# Editing a minibinder against the TnsA N-terminal domain-containing protein

The target is the Tn7 transposase TnsA N-terminal domain-containing protein from Pseudoalteromonas.

Target sequence: MNQIVKWLTHICKIKHARIKTLINLFETSLEFDACFHFEFSPSIAAFEAQPLGYEYEFDNRTCGYTPDFLLTHTDGTQKFIEVKPQSKIADEDFRARFIEKQAIAKQDGRDLILITDLAL

Starting binder: QNSPTYRYGRRVAKKFLKEFVETGEDPEELKEKYLDEEKNSKNRKIIRRMMKVLIKLIRQILNLQ

Here is the predicted structure of the unmutated complex.
């Protein structure tokens, strides 16, 4: 009982905005399914959500980017993951930006991988 | 991933997450409640694994240790 009251009080102090972020992240089926896909994949040793992001250049602007996940494979290699519905990957702006995002990740020795609902 | 056991576990894991969001109950205690109610050993195994993943993500997103 005291632990339950402490937990509820703590959640209220963390703010409604962070709770809304949690709801949005887990109510979309793609991110929810992706985390289980990673957990049940024997080649994946670890994964984390919302890893440290990086900057890329696009249209002479410096842009920020945070991948959806960072995977660490059992051989020690790491990959960034972007999860996106198949219906949204044809957009030209998205594709052009994604190429630049991939190039920067590669400079740091990582692949940036796109996962869609077709792969899940 | 398309197995009946996986799909069942996914449904229970989603119910677990929704109940956590609605009630704010301690997710470790909530997990044990769901596990106590599940009598099938295959189902308990997948539910435990899925809920452990969700609790880790909850702590990361809410910045809890």
């Amino acid at each position: 009982m005291n632990q339950i009251v402490k937990w509820l009080t703590h959640i209220c102090k963390i703010k409604h905005a962070r709770i809304k972020t949690l709801i949005n992240l887990f109510e979309t089926s793609l991110e929810f399914d992706a985390c289980f896909h990673f957990e049940f994949s024997p080649s994946i040793a670890a994964f984390e959500a919302q890893p440290l992001g990086y900057e890329y250049e696009f249209d002479n602007r410096t842009c920020g980017y945070t991948p959806d996940f960072l995977l660490t494979h059992t051989d020690g290699t790491q990959k960034f993951i972007e999860v996106k519905p198949q219906s949204k990957i044809a957009d030209e702006d998205f594709r052009a930006r994604f190429i630049e995002k991939q190039a920067i990740a590669k400079q740091d020795g990582r692949d940036l991988i796109l996962i869609t609902d077709l792969a899940l | 991933q398309n197995s009946p056991t996986y799909r069942y576990g996914r449904r229970v894991a989603k119910k677990f997450l929704k109940e956590f969001v609605e009630t704010g109950e301690d997710p470790e205690e909530l997990k044990e409640k769901y596990l106590d109610e599940e009598k099938n050993s295959k189902n308990r195994k997948i539910i435990r694994r899925m809920m452990k993943v969700l609790i880790k993500l909850i702590r990361q997103i809410l910045n809890l240790q």

All structures here are predicted, and every change in binding is computed from them rather than measured.

## 1. K14L

With K14L, in the binder's helix 1, the modelled interface deteriorates. Leucine keeps the lysine's contact with target F32 and adds one with target E27, but the pose shifts and the binder's Y6 and L54 lose target F40 and F36, respectively. New polar contacts elsewhere apparently do not compensate. The starting design remains the reference.

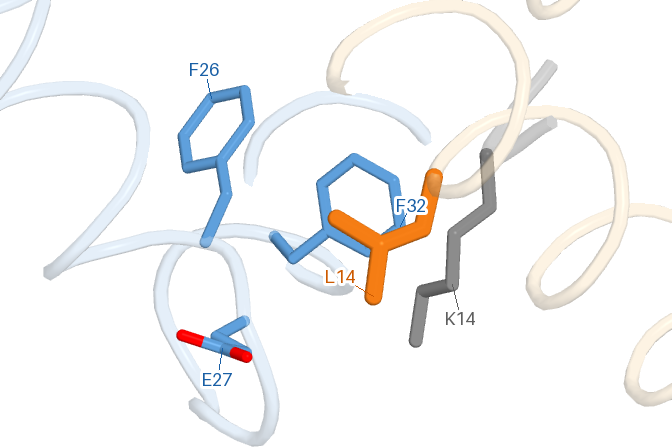
K14L beside target F26, E27 and F32, with the old side chain gray, the new one orange and target residues blue. The close-ups each come from a single predicted structure, whose polar contacts are dashed; some don't hold up in repeat predictions, and the text doesn't count them.

## 2. E22K

E22K, also in helix 1, improves the modelled interface and becomes the reference. Neither side chain makes a lasting contact with the target, so the contacts do not explain the gain from this charge reversal.

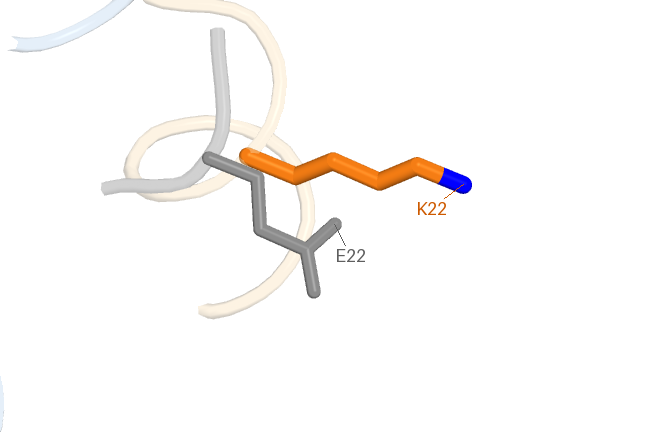
E22K, with no target residue close enough to draw.

## 3. R49V

The modelled interface deteriorates sharply with R49V in helix 3. The arginine forms a salt bridge with target E39, hydrogen-bonds to its backbone and lies against target F40. Valine can make neither polar interaction, which may be why this variant cannot be placed reliably on the target.

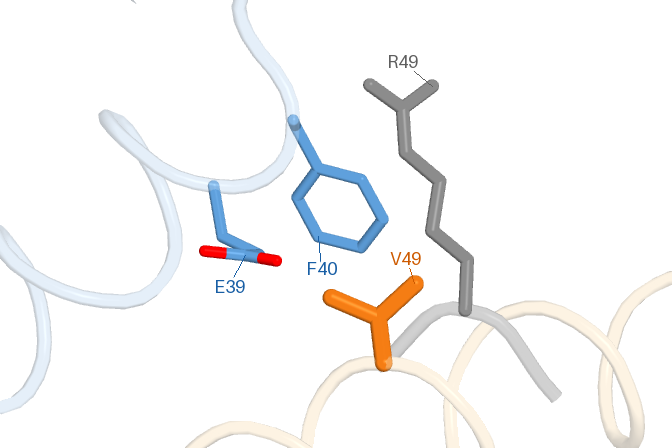
R49V with target E39 and F40.

## 4. I46V

I46V trims a helix 3 side chain by one carbon, and the modelled interface deteriorates. Isoleucine rests on target F40, whereas valine only grazes it. The shorter reach is a plausible cause, although the binder's V53 and L62 also lose contacts.

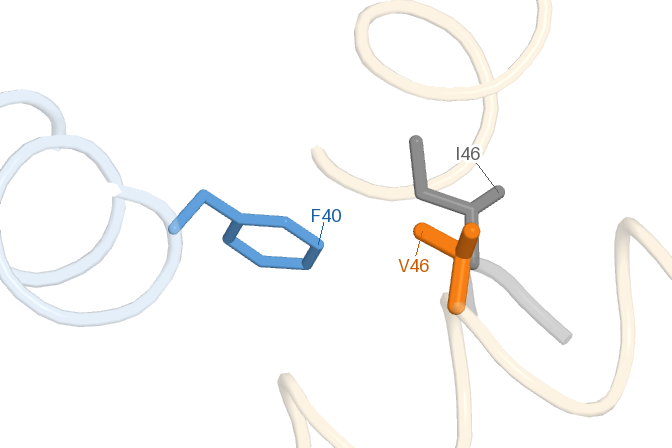
I46V next to target F40.

## 5. K56R

K56R in helix 3 improves the modelled interface. The lysine merely brushes target F47, while arginine forms a salt bridge with target E39, probably helped by its longer reach and broad charged group. That glutamate now pairs with both R49 and R56 of the binder, and the reference becomes E22K/K56R.

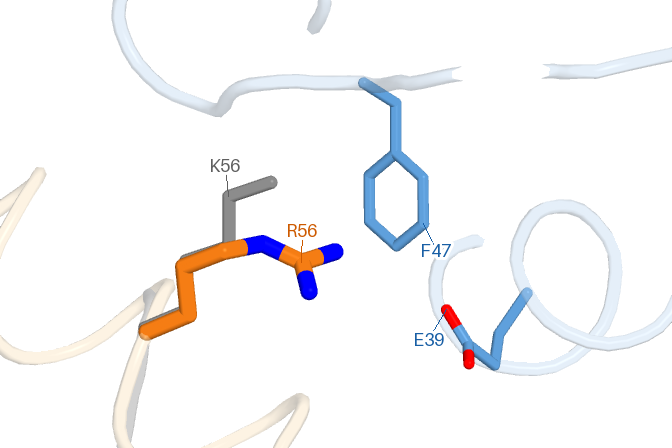
K56R with target E39 and F47.

## 6. L17F

L17F in helix 1 leaves the modelled interface about the same and is not kept. Leucine touches target F26 and F32; phenylalanine holds on to F26 but trades F32 for target L22. The binder's F20 and V21 meanwhile lose that same leucine, so the ring seems mainly to redistribute the packing.

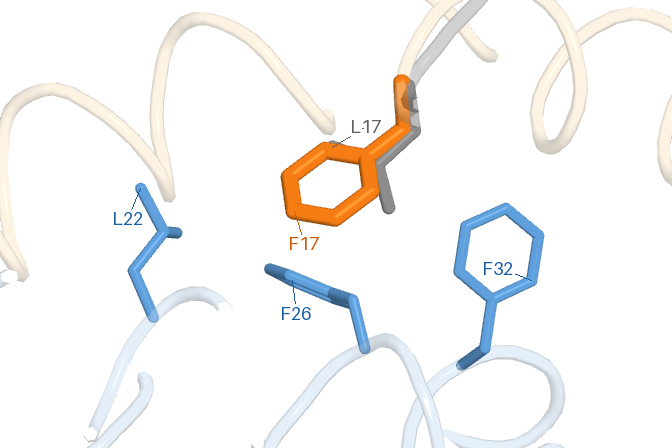
L17F among target L22, F26 and F32.

## 7. L57P

L57P causes a large deterioration in the modelled interface. The leucine sits against target C35 and F47, and with proline no dependable pose emerges. Proline lacks the backbone NH needed for helical hydrogen bonding, so it probably disturbs helix 3 as well as the local packing.

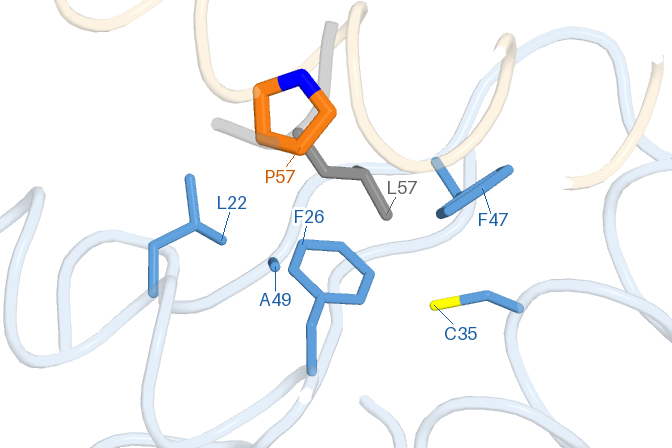
L57P with nearby target residues, including C35 and F47.

## 8. R10W

With R10W in helix 1, the modelled interface deteriorates severely. Arginine lies along target F32 and pairs with target D33. Tryptophan is bulky and uncharged, so it cannot preserve that salt bridge, but the variant's placement is too uncertain to say what the ring does instead.

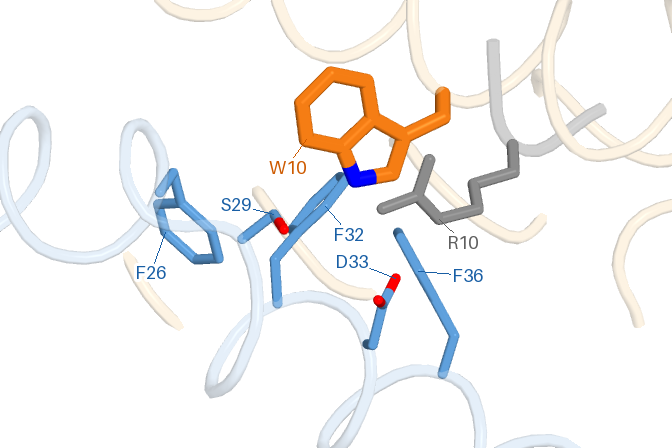
R10W near target F32, D33 and F36.

## 9. L57V

The modelled interface improves with L57V in helix 3. Valine retains the leucine's contacts with target C35 and F47. Elsewhere, binder L62 gains target I14, while binder I46 and V53 lose some packing. A smaller side chain may let the helix settle differently, though the contacts give no clear explanation. The reference is now E22K/K56R/L57V.

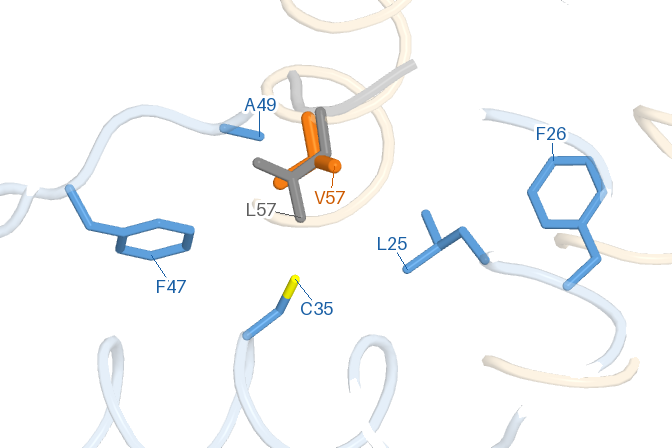
L57V surrounded by target L25, F26, C35, F47 and A49.

## 10. R49V

On this new reference, R49V again makes the modelled interface deteriorate sharply. This time there is a pose to inspect: valine still touches target F40, but every interaction the arginine made with target E39 is gone. Having R56 on the binder evidently does not make R49 dispensable.

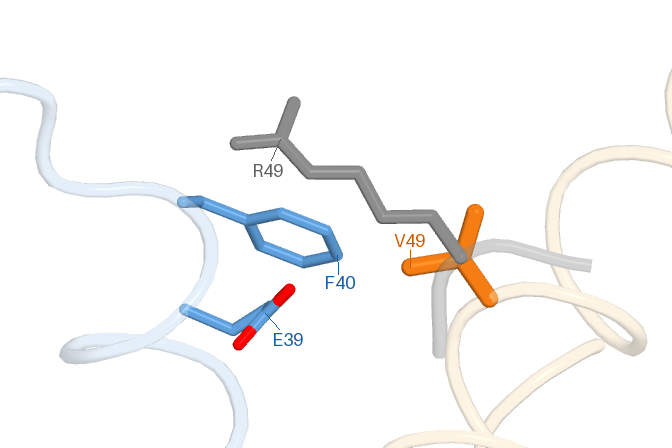
R49V alongside target E39 and F40.

## 11. I61N

I61N, near the end of helix 3, brings a large deterioration in the modelled interface. The backbone hydrogen bond to target R18 survives, as does contact with target L22, but packing against target T21 and Q50 is lost. A small polar amide is probably a poor substitute for isoleucine's hydrophobic bulk here.

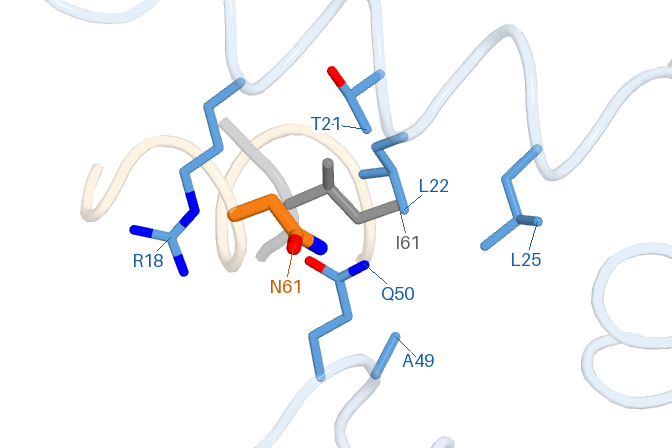
I61N with neighbouring target residues, including R18, T21, L22 and Q50.

## 12. Y6F

The modelled interface is essentially unchanged by Y6F in helix 1. Tyrosine contacts target F36 and F40, and phenylalanine keeps only the latter. The hydroxyl appears to contribute little, and the reference retains its tyrosine.

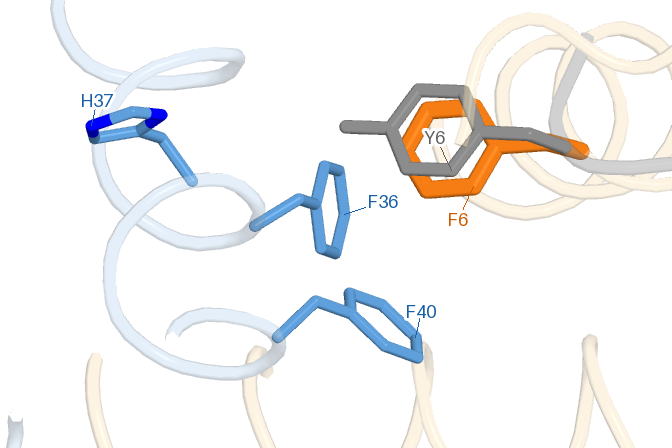
Y6F beside target F36, H37 and F40.

## 13. V53M

V53M in helix 3 makes no appreciable difference to the modelled interface and is not carried forward. Methionine keeps valine's contacts with target E39 and F47 and also reaches target C35 and F36. Helix 1 gains some contacts and loses others, which may offset the added packing.

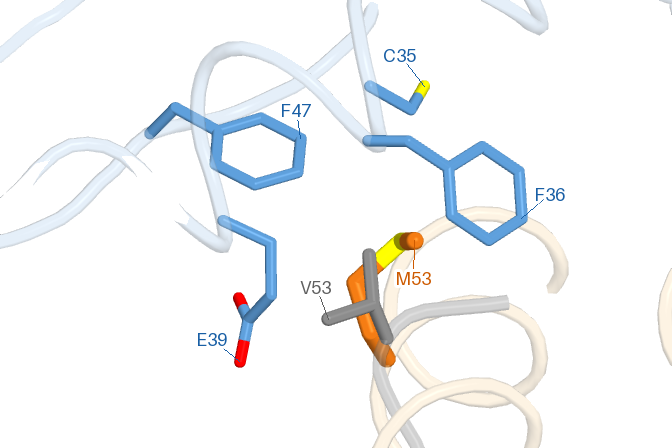
V53M among target C35, F36, E39 and F47.

## 14. L54Y

The modelled interface deteriorates greatly with L54Y in helix 3. Leucine spans target F32 and F36, whereas tyrosine contacts only the first, and the binder's R10 and K14 both come off that ring. The larger, polar-tipped side chain probably fits poorly against this aromatic patch.

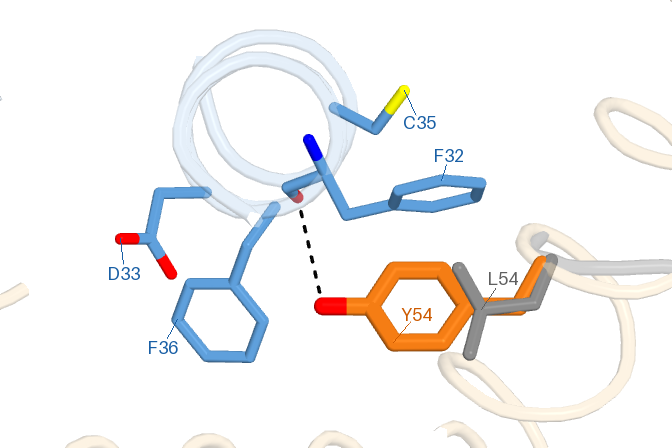
L54Y with target F32, D33, C35 and F36.

## 15. N63L

After N63L, in the loop following helix 3, the modelled interface holds level, so the reference stands. Both side chains lean on target R18, and binder Q60 loses its packing against target A49. Extra hydrophobicity at this edge seems to offer little.

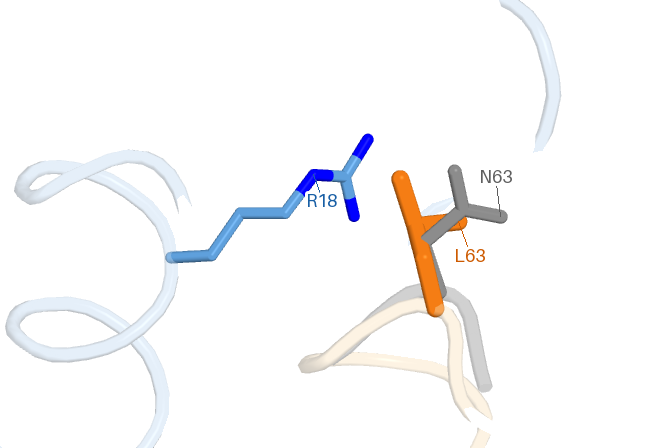
N63L next to target R18.

## 16. R10S

R10S in helix 1 leads to a steep deterioration of the modelled interface, with no trustworthy pose. Serine is short and neutral, unlike the arginine that reaches target F32 and D33. Since both a small and a large replacement fare badly, the likely requirement is positive charge on a long side chain.

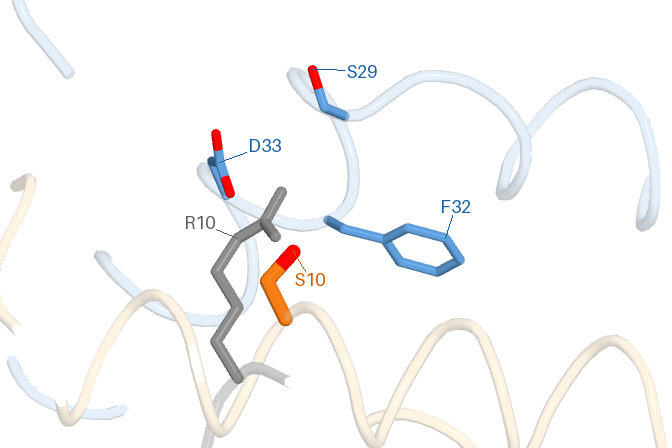
R10S near target S29, F32 and D33.

## 17. K14H

K14H in helix 1 leaves the modelled interface much as it was and is not adopted. Histidine preserves the contact with target F32 and adds a hydrogen bond to the backbone of target F26. That bond may do little more than replace one with water.

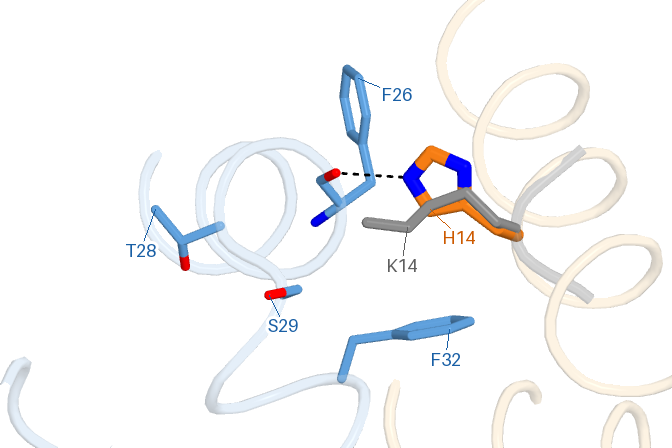
K14H with target F26, T28, S29 and F32.

## 18. L17N

With L17N in helix 1, the modelled interface deteriorates. Leucine bridges target F26 and F32, but asparagine touches only the former. Phenylalanine also gives up target F32 and is tolerated, so the cost more likely reflects lost hydrophobic packing overall than that one contact.

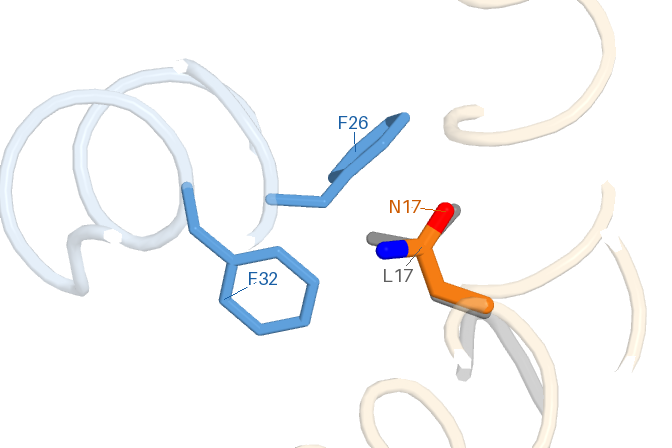
L17N beside target F26 and F32.

## 19. R49I

R49I in helix 3 makes the modelled interface deteriorate heavily. Like valine, isoleucine keeps target F40 but loses the salt bridge and backbone hydrogen bond to target E39. A somewhat larger hydrophobic group apparently cannot replace those polar interactions.

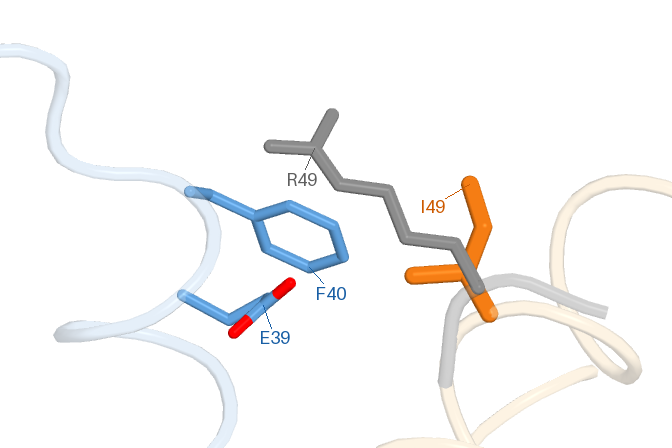
R49I with target E39 and F40.

## What this target wants from a binder

The best design is E22K/K56R/L57V, whose interface is confidently predicted and, in the model, far better than the starting one.

Final binder: QNSPTYRYGRRVAKKFLKEFVKTGEDPEELKEKYLDEEKNSKNRKIIRRMMKVLIRVIRQILNLQ

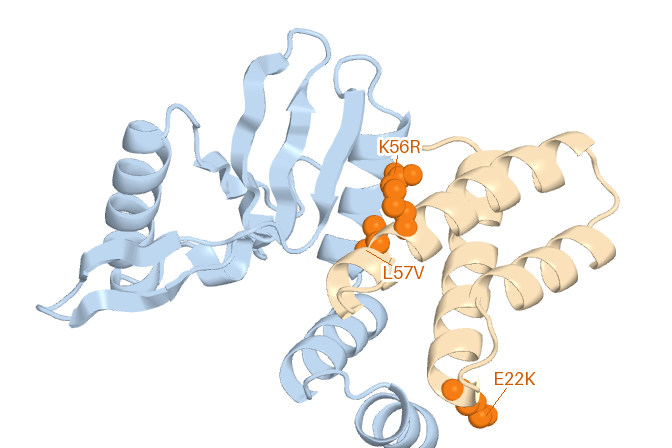
The final complex, with the target pale blue, the binder pale orange and the side chains changed by E22K/K56R/L57V as orange spheres.

The predictions favor a hydrophobic face built from helices 1 and 3, with arginines placed to meet the target's acidic residues. Binder R10 pairs with target D33, and binder R49 and R56 with target E39. Every replacement tried at binder positions 10 and 49 carries a large predicted cost.

For packing, they favor fit over sheer size. On the binder, that means leucine at 54 against target F32 and F36, isoleucine at 61 against target T21 and L22, a hydrophobic residue at 17 against target F26, and compact valine at 57 against target C35 and F47. Isoleucine is preferred to valine at binder position 46, though its contact is absent from the final model, and lysine is preferred at 22 for reasons the contacts do not reveal.

The binder tolerates Y6F, K14H, L17F, V53M and N63L without predicted gain. The changes to avoid, on these predictions, are neutral replacements for its R10 or R49, asparagine at 17 or 61, tyrosine at 54, leucine at 14 and proline at 57.